# Edits to a nanobody designed against a DUF3297 family protein

The target was a DUF3297 family protein from Rhizobacter sp.

Target sequence: MNEAKQAPDMPDRLSVDPRSPHHDAAVFEHEIGIRLNGKERFDVEEYCISEGWVKVPAGRALDRKGQPLTIKLKGKVEAFYR

Starting nanobody, numbered sequentially along the chain: EVQLAESGGGLVEPGGSLRLSCAASGRDILHLPMGWGRQAPGKQRELVATINGFNITKYVDSVKGRFTISRDNAKNTVYLQMNSLKPEDTAVYYCNAIFFYSPDYYDPSWGQGTQVTVSS

Folding the sequences together gives this model.
């Protein structure tokens, strides 16, 4: 029986997409929050703290492969466990 | 365009449990914030739980601790586990997909709904 697990160090870069090299399933076992410029965002698909950006979808838009069209928003990125 | 099909509603006694399912098609929900709303007769629809691609969840206070939203990206499905049900939880429950254009502006897609009735 697993008890509450120790959270891994918060990655500098993290993606929701399990096919991304920046996906880390162990982080997703914990509740996290992501802020851009001090404001928490619910729509983030990927972040990078050191480079200072988040990727978010552009509404309903899809690319030619049928995947969400994303935009990169620059700013101060914070990621944290709740 | 995303299509949402809810199921799992029914009649249950107070204190009971139900698990709602929302099967999505037409679009992969992996990147998409999803949620559950409800509408009781004569009332406005209210959002009760949301979950995003990082499994970040939010709940309204009236269901916090009793309802749990979850997602299974492989099955393209979202769930709402409803425990300790009360008569005031009686409503049509709607799954939604949430399309953000900005932090303060989004466009939801709703399913057709599933009836939950909590009554003796």
């Amino acid at each position: 029986m697993n008890e509450a697990k120790q959270a891994p160090d918060m990655p500098d870069r993290l993606s929701v997409d399990p096919r991304s090299p920046h996906h880390d399933a162990a982080v997703f076992e914990h509740e996290i929050g992501i802020r851009l410029n001090g404001k928490e965002r619910f729509d983030v698909e990927e972040y990078c703290i050191s480079e200072g950006w988040v990727k978010v979808p552009a509404g309903r838009a899809l690319d030619r492969k049928g995947q969400p069209l994303t935009i990169k928003l620059k700013g101060k990125v914070e990621a944290f466990y709740r | 365009e995303v299509q949402l099909a809810e199921s799992g509603g029914g009649l249950v006694e107070p204190g009971g449990s139900l698990r709602l399912s929302c099967a999505a098609s037409g679009r992969d929900i992996l990147h998409l914030p999803m949620g559950w709303g409800r509408q009781a007769p004569g009332k406005q629809r209210e959002l009760v739980a949301t979950i995003n691609g990082f499994n970040i969840t939010k709940y309204v206070d009236s269901v916090k601790g009793r309802f749990t939203i979850s997602r299974d990206n492989a099955k393209n499905t979202v769930y709402l586990q409803m425990n300790s049900l009360k008569p005031e939880d009686t409503a049509v429950y709607y799954c939604n997909a949430i399309f953000f254009y900005s932090p303060d502006y989004y466009d939801p897609s709703w399913g057709q709904g599933t009836q939950v009735t909590v009554s003796s």

All structures and changes in binding described here came from computation, not from experiment.

## Step 1: G53A and Y101H

With G53A in CDR2 and Y101H in CDR3, predicted binding was reduced relative to the starting design, which remained the template. Binder G53 had only grazed target V16 and F28, while Y101 had rested against target G59. The variant could not be placed with confidence, so it was unclear whether the added methyl group or the smaller, more polar ring was responsible.

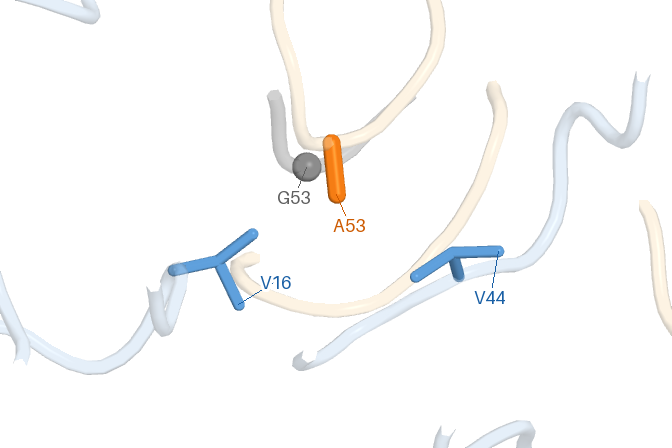
G53A near target V16 and V44, with the old side chain in gray, the new one in orange and target residues in blue. Throughout, dashed lines are the polar contacts of just the one model drawn; the text goes by what most predictions agree on, which may be fewer bonds.

## Step 2: F99D and D104S

These CDR3 edits were disfavored by the calculation. Binder F99 had lain against target G59 and R60, and D104 had formed a salt bridge with target K39. Although aspartate might have paired with R60, no reliable pose emerged. Loss of the aromatic surface, the salt bridge or both could have contributed.

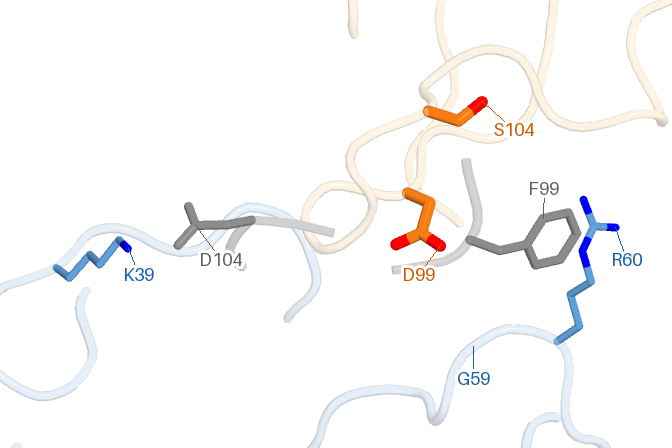
F99D and D104S, overlaid on the template's pose, with target K39, G59 and R60.

## Step 3: Y101V and S109R

Predicted binding was weaker for this CDR3 pair. Binder Y101 had contacted target G59, and S109 had hydrogen-bonded to target R60. Valine offers less flat surface than tyrosine, and a second arginine could repel R60, but the uncertain pose left both explanations untested.

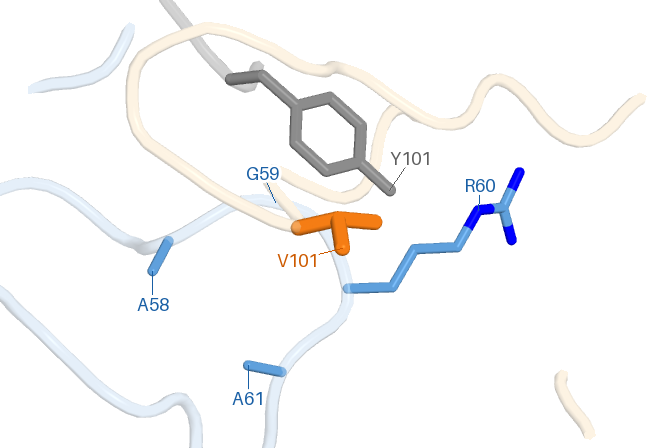
Y101V, overlaid on the template's pose, beside target A58, G59, R60 and A61.

## Step 4: I56G

I56G in CDR2 was computed to be strongly favorable and was carried forward in a new template. The isoleucine had packed against target I32 and F42, whereas glycine made only marginal contact with target E31 and F42. Nearby, binder F54 gained a backbone-to-backbone hydrogen bond with target I32 and reached Y47, while losing contact with S15. Removing the branched side chain, or freeing the backbone, probably let the loop settle more closely against the target.

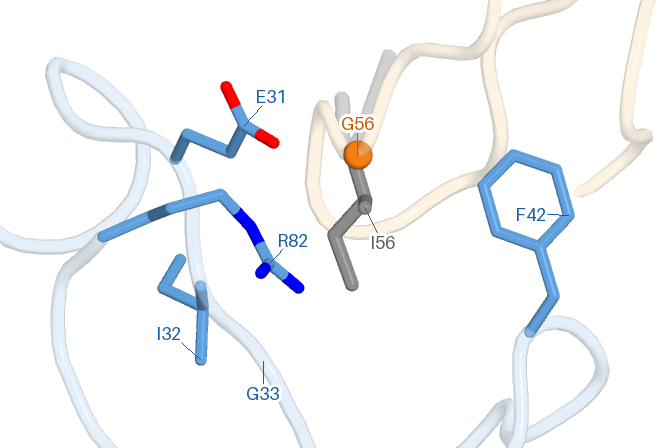
I56G with target E31, I32, G33, F42 and R82.

## Step 5: N52A

N52A in CDR2 greatly reduced predicted binding. The asparagine had both packed against target F42 and hydrogen-bonded to its backbone. Alanine kept the packing but cannot form a side-chain hydrogen bond, which suggested that the amide was an important anchor.

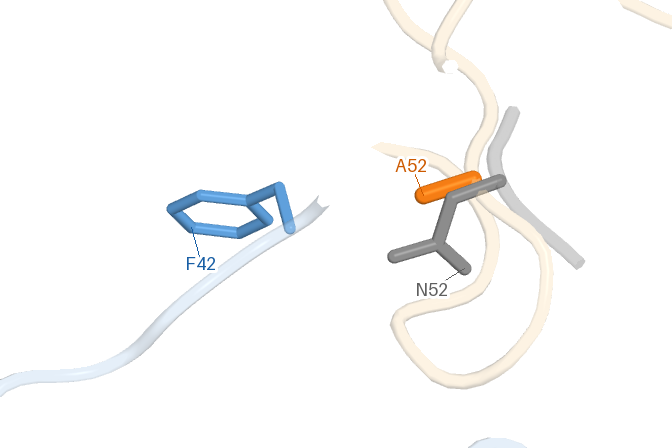
N52A beside target F42.

## Step 6: D107K

This CDR3 edit was strongly disfavored by the calculation. Binder D107 had formed a salt bridge with target R60, and the lysine variant had no dependable pose. The likely cause was the replacement of an attractive charge pair with two positive charges.

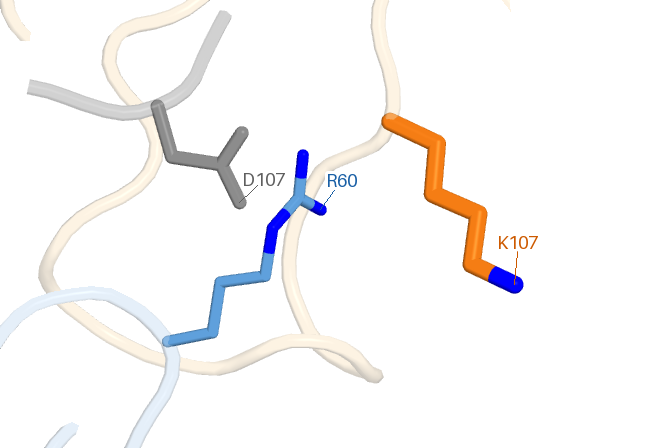
D107K, overlaid on the template's pose, with target R60.

## Step 7: F99H and Y101Q

Predicted binding was much weaker with these CDR3 edits. Binder F99 and Y101 had together covered the target loop from A58 to R60. The variant's position was uncertain, but more polar side chains plausibly suited this surface less well, since glycine leaves its backbone exposed for a large ring to lie on. Neither edit was tested alone.

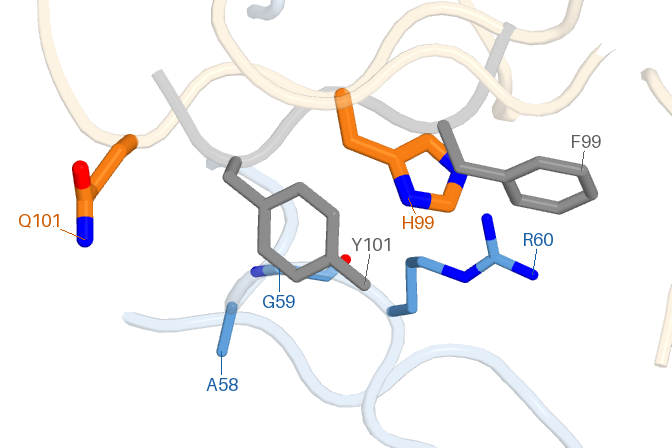
F99H and Y101Q near target A58, G59 and R60.

## Step 8: F54V

F54V in CDR2 was computed to be highly unfavorable. The phenylalanine had occupied a largely hydrophobic pocket lined by target L14, V16, F28, I32, I34, V44, E45 and Y47. No trustworthy pose was found with valine, which is also nonpolar but was probably too short to fill the space.

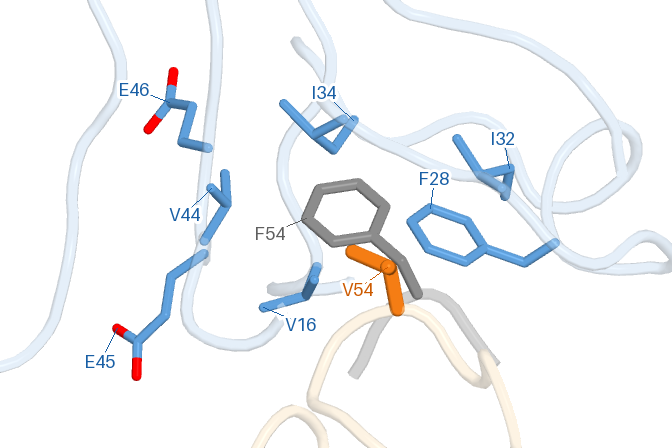
F54V, overlaid on the template's pose, among target V16, F28, I32, I34, V44, E45 and E46.

## Step 9: T50N and F54Y

Together, these CDR2 edits sharply reduced predicted binding. Binder T50 had packed against target F42, but asparagine made no consistent contact. Y54 kept the backbone bond to target I32, added a hydrogen bond to the V44 backbone and touched F42, yet lost L14, E45 and Y47. Elsewhere, binder H31 gained a hydrogen bond to target Q67, and binder E1 lost a salt bridge with R60. The hydroxyl may have shifted the ring within the pocket, although its effect could not be separated from that of T50N.

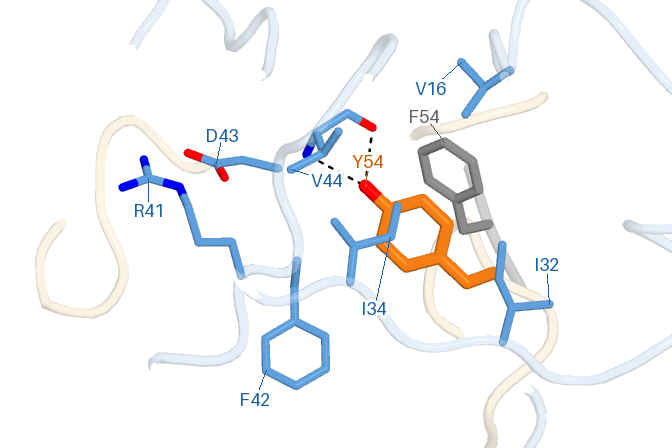
F54Y with target V16, I32, I34, R41, F42, D43 and V44.

## Step 10: H31D and T50S

Predicted binding was improved by H31D in CDR1 with T50S in CDR2, and both joined I56G in the template. Binder H31 had packed against target V16, whereas aspartate merely brushed V16 and E45. Serine retained the threonine's contact with target F42. These contacts did not explain the gain, and neither edit could be credited individually.

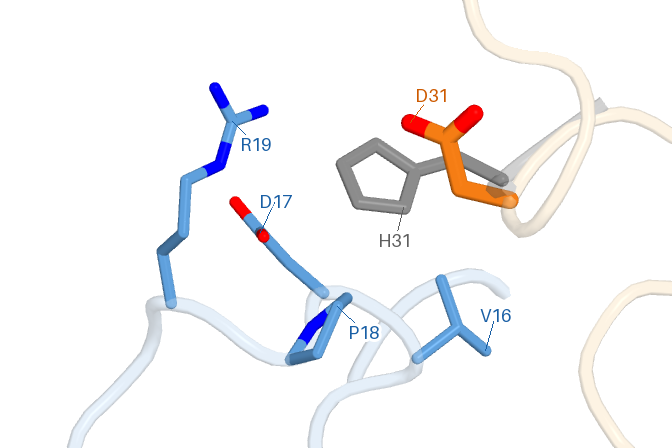
H31D near target V16, D17, P18 and R19.

## Step 11: D107E

With D107E in CDR3, predicted binding was essentially unchanged, and the edit was not kept. Like aspartate, glutamate lay against target R60 and formed a salt bridge with it, although binder P108 lost its backbone hydrogen bond to that arginine. Taken with step 6, this suggested that negative charge mattered more here than side-chain length.

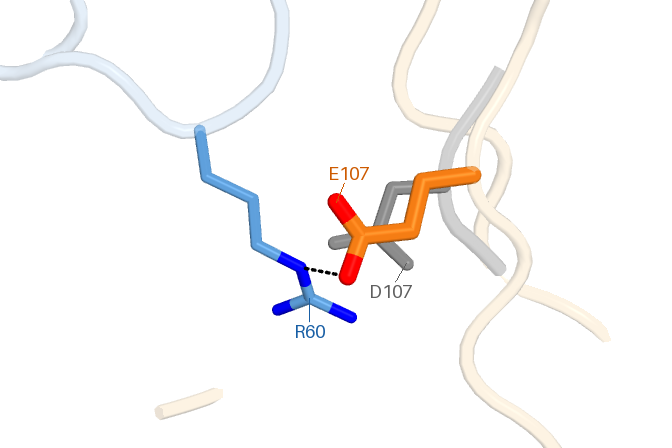
D107E beside target R60.

## Step 12: G53P and N55G

The calculation strongly disfavored this CDR2 pair. Binder G53 had lightly touched target V16 and F28, and N55 had hydrogen-bonded to the backbone of target F28 and H30. The variant gave no convincing pose. Proline restricts the backbone and glycine removes the bonding amide, so either could have disturbed the loop presenting F54.

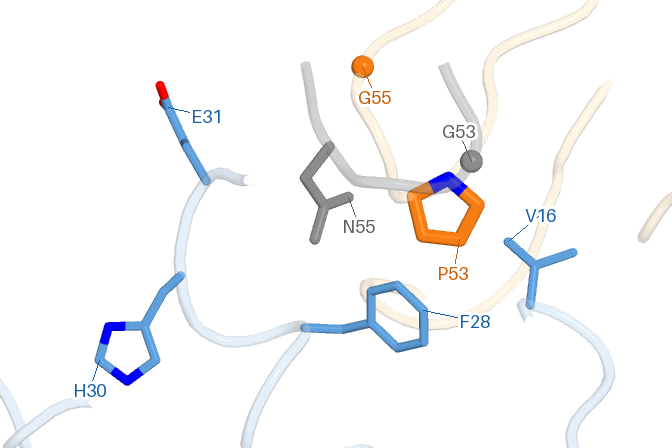
G53P and N55G with target V16, F28, H30 and E31.

## Step 13: N55Y

N55Y on its own made predicted binding much weaker, and the pose became uncertain. A bulky tyrosine probably could not reproduce the short amide's hydrogen bonds to the backbone of target F28 and H30. Loss of those bonds would also fit step 12.

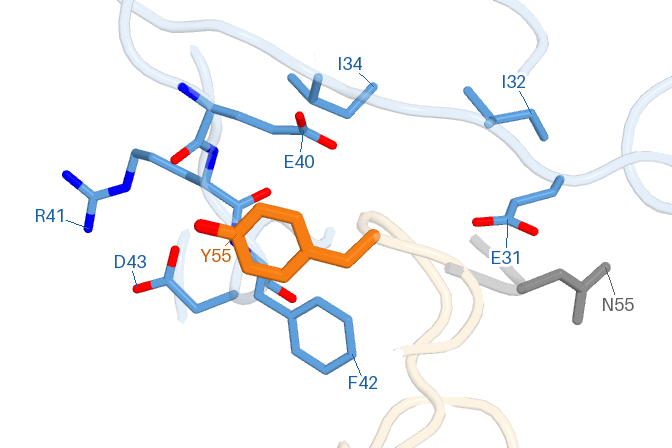
N55Y, overlaid on the template's pose, with target E31, I32, I34, E40, R41, F42 and D43.

## Step 14: F54R

F54R was computed to be very unfavorable, with no reliable placement of the binder. Although target E45 bordered the phenylalanine's pocket, most of the lining was nonpolar, and burying a charged group there would probably be costly.

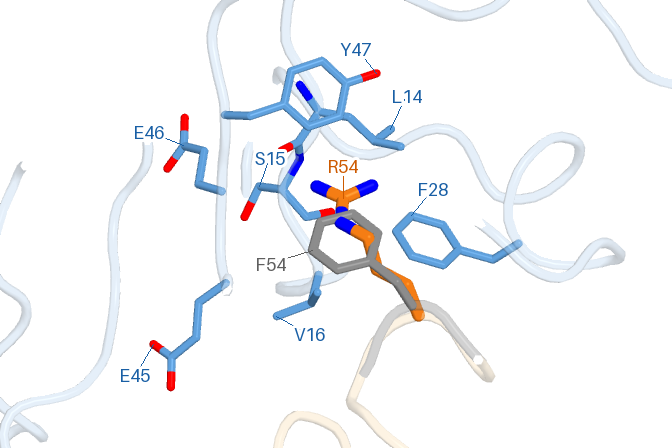
F54R, overlaid on the template's pose, among target L14, S15, V16, F28, E45, E46 and Y47.

## Step 15: N52A and G56A

These CDR2 edits reduced predicted binding substantially. A52 again touched target F42 without the hydrogen bond. A56, like glycine, only skimmed target E31 and I32, and it exchanged light contact with F42 for R82. Binder S50 lost target F42, N55 lost its bond to H30, and Y101 lost A58. New contacts, from binder P33 to target D43 and from Y101 to R60, evidently did not compensate. Because N52A was strongly disfavored alone, the effect of G56A remained unclear.

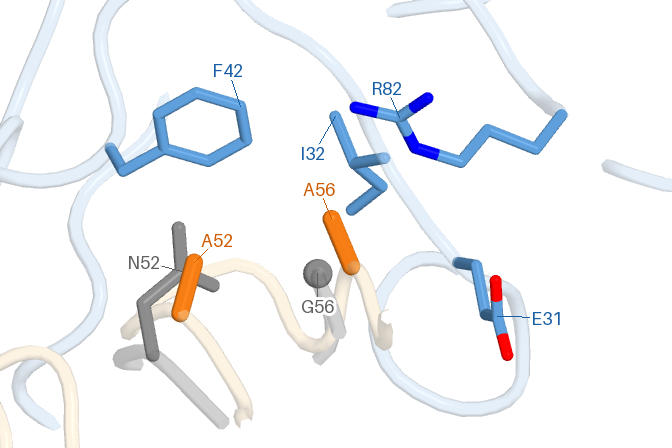
N52A and G56A with target E31, I32, F42 and R82.

## Step 16: N52A and P108Y

Pairing N52A with P108Y in CDR3 was also strongly disfavored by the calculation. Y108 kept the proline's hydrogen bond to target R60, which used the binder's backbone, but A52 lacked the bond to target F42. Binder T57 bonded to target E31 through its side chain instead of its backbone, while N55 lost its bond to H30 and Y101 lost A58. The missing N52 amide was again the simplest explanation.

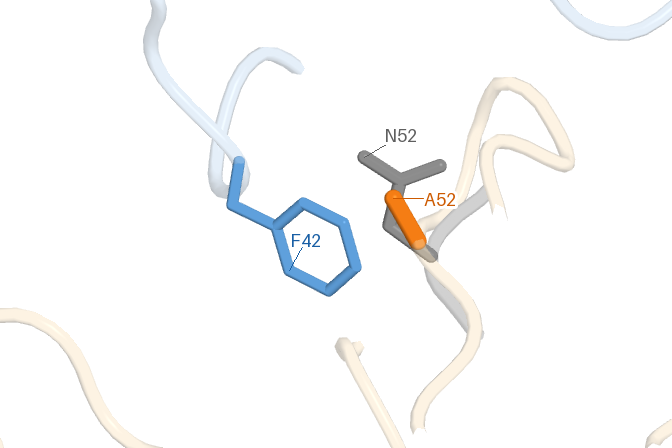
N52A beside target F42.

## Step 17: N52A and D107E

Predicted binding was far weaker for this combination. E107 kept the salt bridge with target R60, though not the packing, and A52 touched target F42 without bonding to it. Binder S50 and F100 both lost F42, and N55 lost its bond to H30, while P33 gained contact with target D43 and T57 with E31. Since D107E alone had been neutral, N52A was the likely cause.

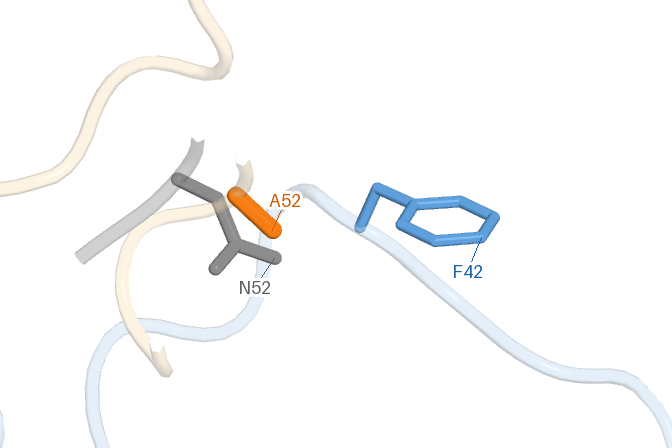
N52A next to target F42.

## Step 18: F54M and S102R

F54M with S102R in CDR3 was computed to be markedly unfavorable. Binder F54 had filled the hydrophobic pocket, whereas S102 had scarcely contacted target D43. Flexible methionine may have been a poor substitute for a rigid ring, but without a dependable pose, an effect of the large arginine could not be excluded.

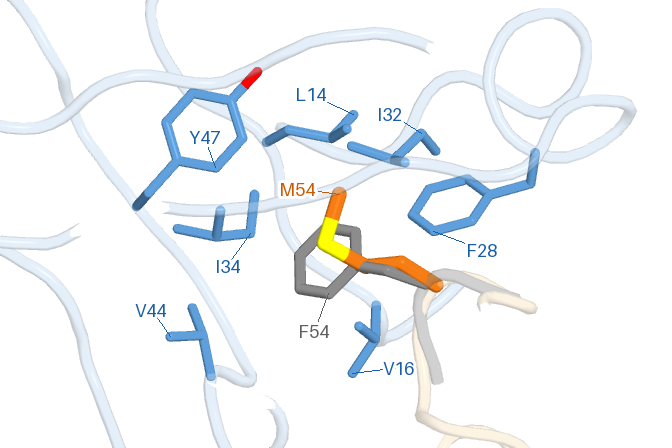
F54M, overlaid on the template's pose, among target L14, V16, F28, I32, I34, V44 and Y47.

## Step 19: F54W and G56S

Predicted binding was reduced by these CDR2 edits. W54 kept all of the phenylalanine's pocket contacts and its backbone bond to target I32, adding contact with S15 and a hydrogen bond to the V44 backbone. S56 hydrogen-bonded to target R82 in place of glycine's light contacts. The added interactions did not account for the decline, which might have reflected a crowded pocket or the loss of glycine's flexibility.

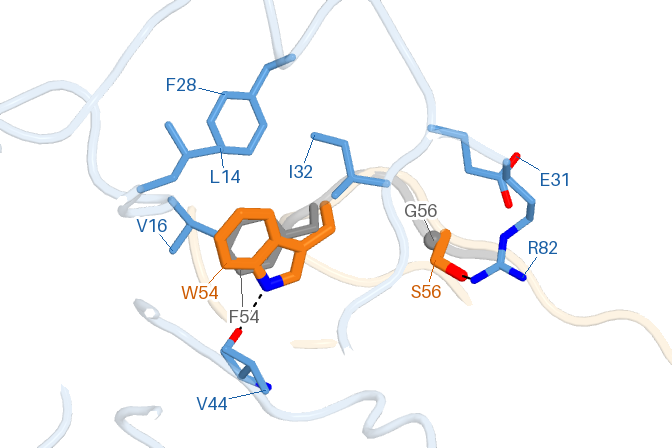
F54W and G56S with target L14, V16, F28, E31, I32, V44 and R82.

## Resulting design

The best design was the template from step 10, carrying H31D, T50S and I56G. Its predicted binding was much stronger than that of the starting nanobody, and its interface was modelled with confidence.

Final sequence: EVQLAESGGGLVEPGGSLRLSCAASGRDILDLPMGWGRQAPGKQRELVASINGFNGTKYVDSVKGRFTISRDNAKNTVYLQMNSLKPEDTAVYYCNAIFFYSPDYYDPSWGQGTQVTVSS

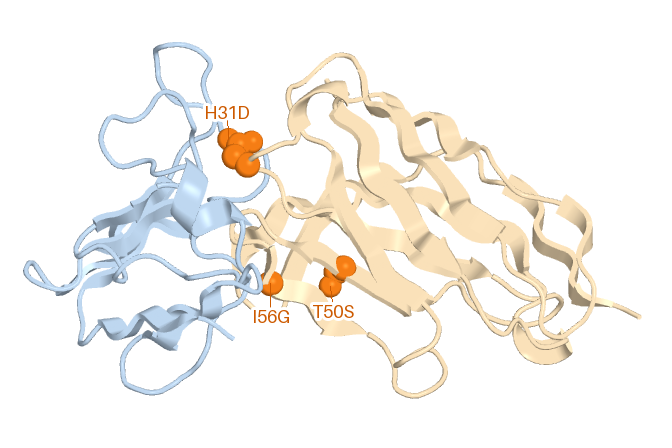
The final complex, with the target in pale blue, the binder in pale orange and side chains that differ from the start as orange spheres.

## What the predictions favored

The predictions favored a CDR2 that placed phenylalanine at binder position 54 in the hydrophobic pocket around target V16, F28, I32 and V44. Short amides on either side bonded to the target backbone, N52 to F42 and N55 to F28 and H30. Glycine was preferred to isoleucine at position 56, apparently because it let the loop seat closely. D31 and S50 were favored as a pair, for reasons the contacts left open.

In CDR3, the calculations favored an acidic residue, aspartate or glutamate, at position 107 opposite target R60. They also supported keeping the aromatic F99 and Y101 against target A58 to R60, although these were only changed alongside other edits. Binder F100, which joined target F42, D43 and the G59 backbone, was never varied.

The changes to avoid were a small or charged residue at binder position 54, loss of the amide at 52 or 55, and a positive charge at 107. Tyrosine, methionine or tryptophan at 54 and replacements of G53 were disfavored too, but were tested only in combination. Additional contacts did not by themselves mean stronger predicted binding.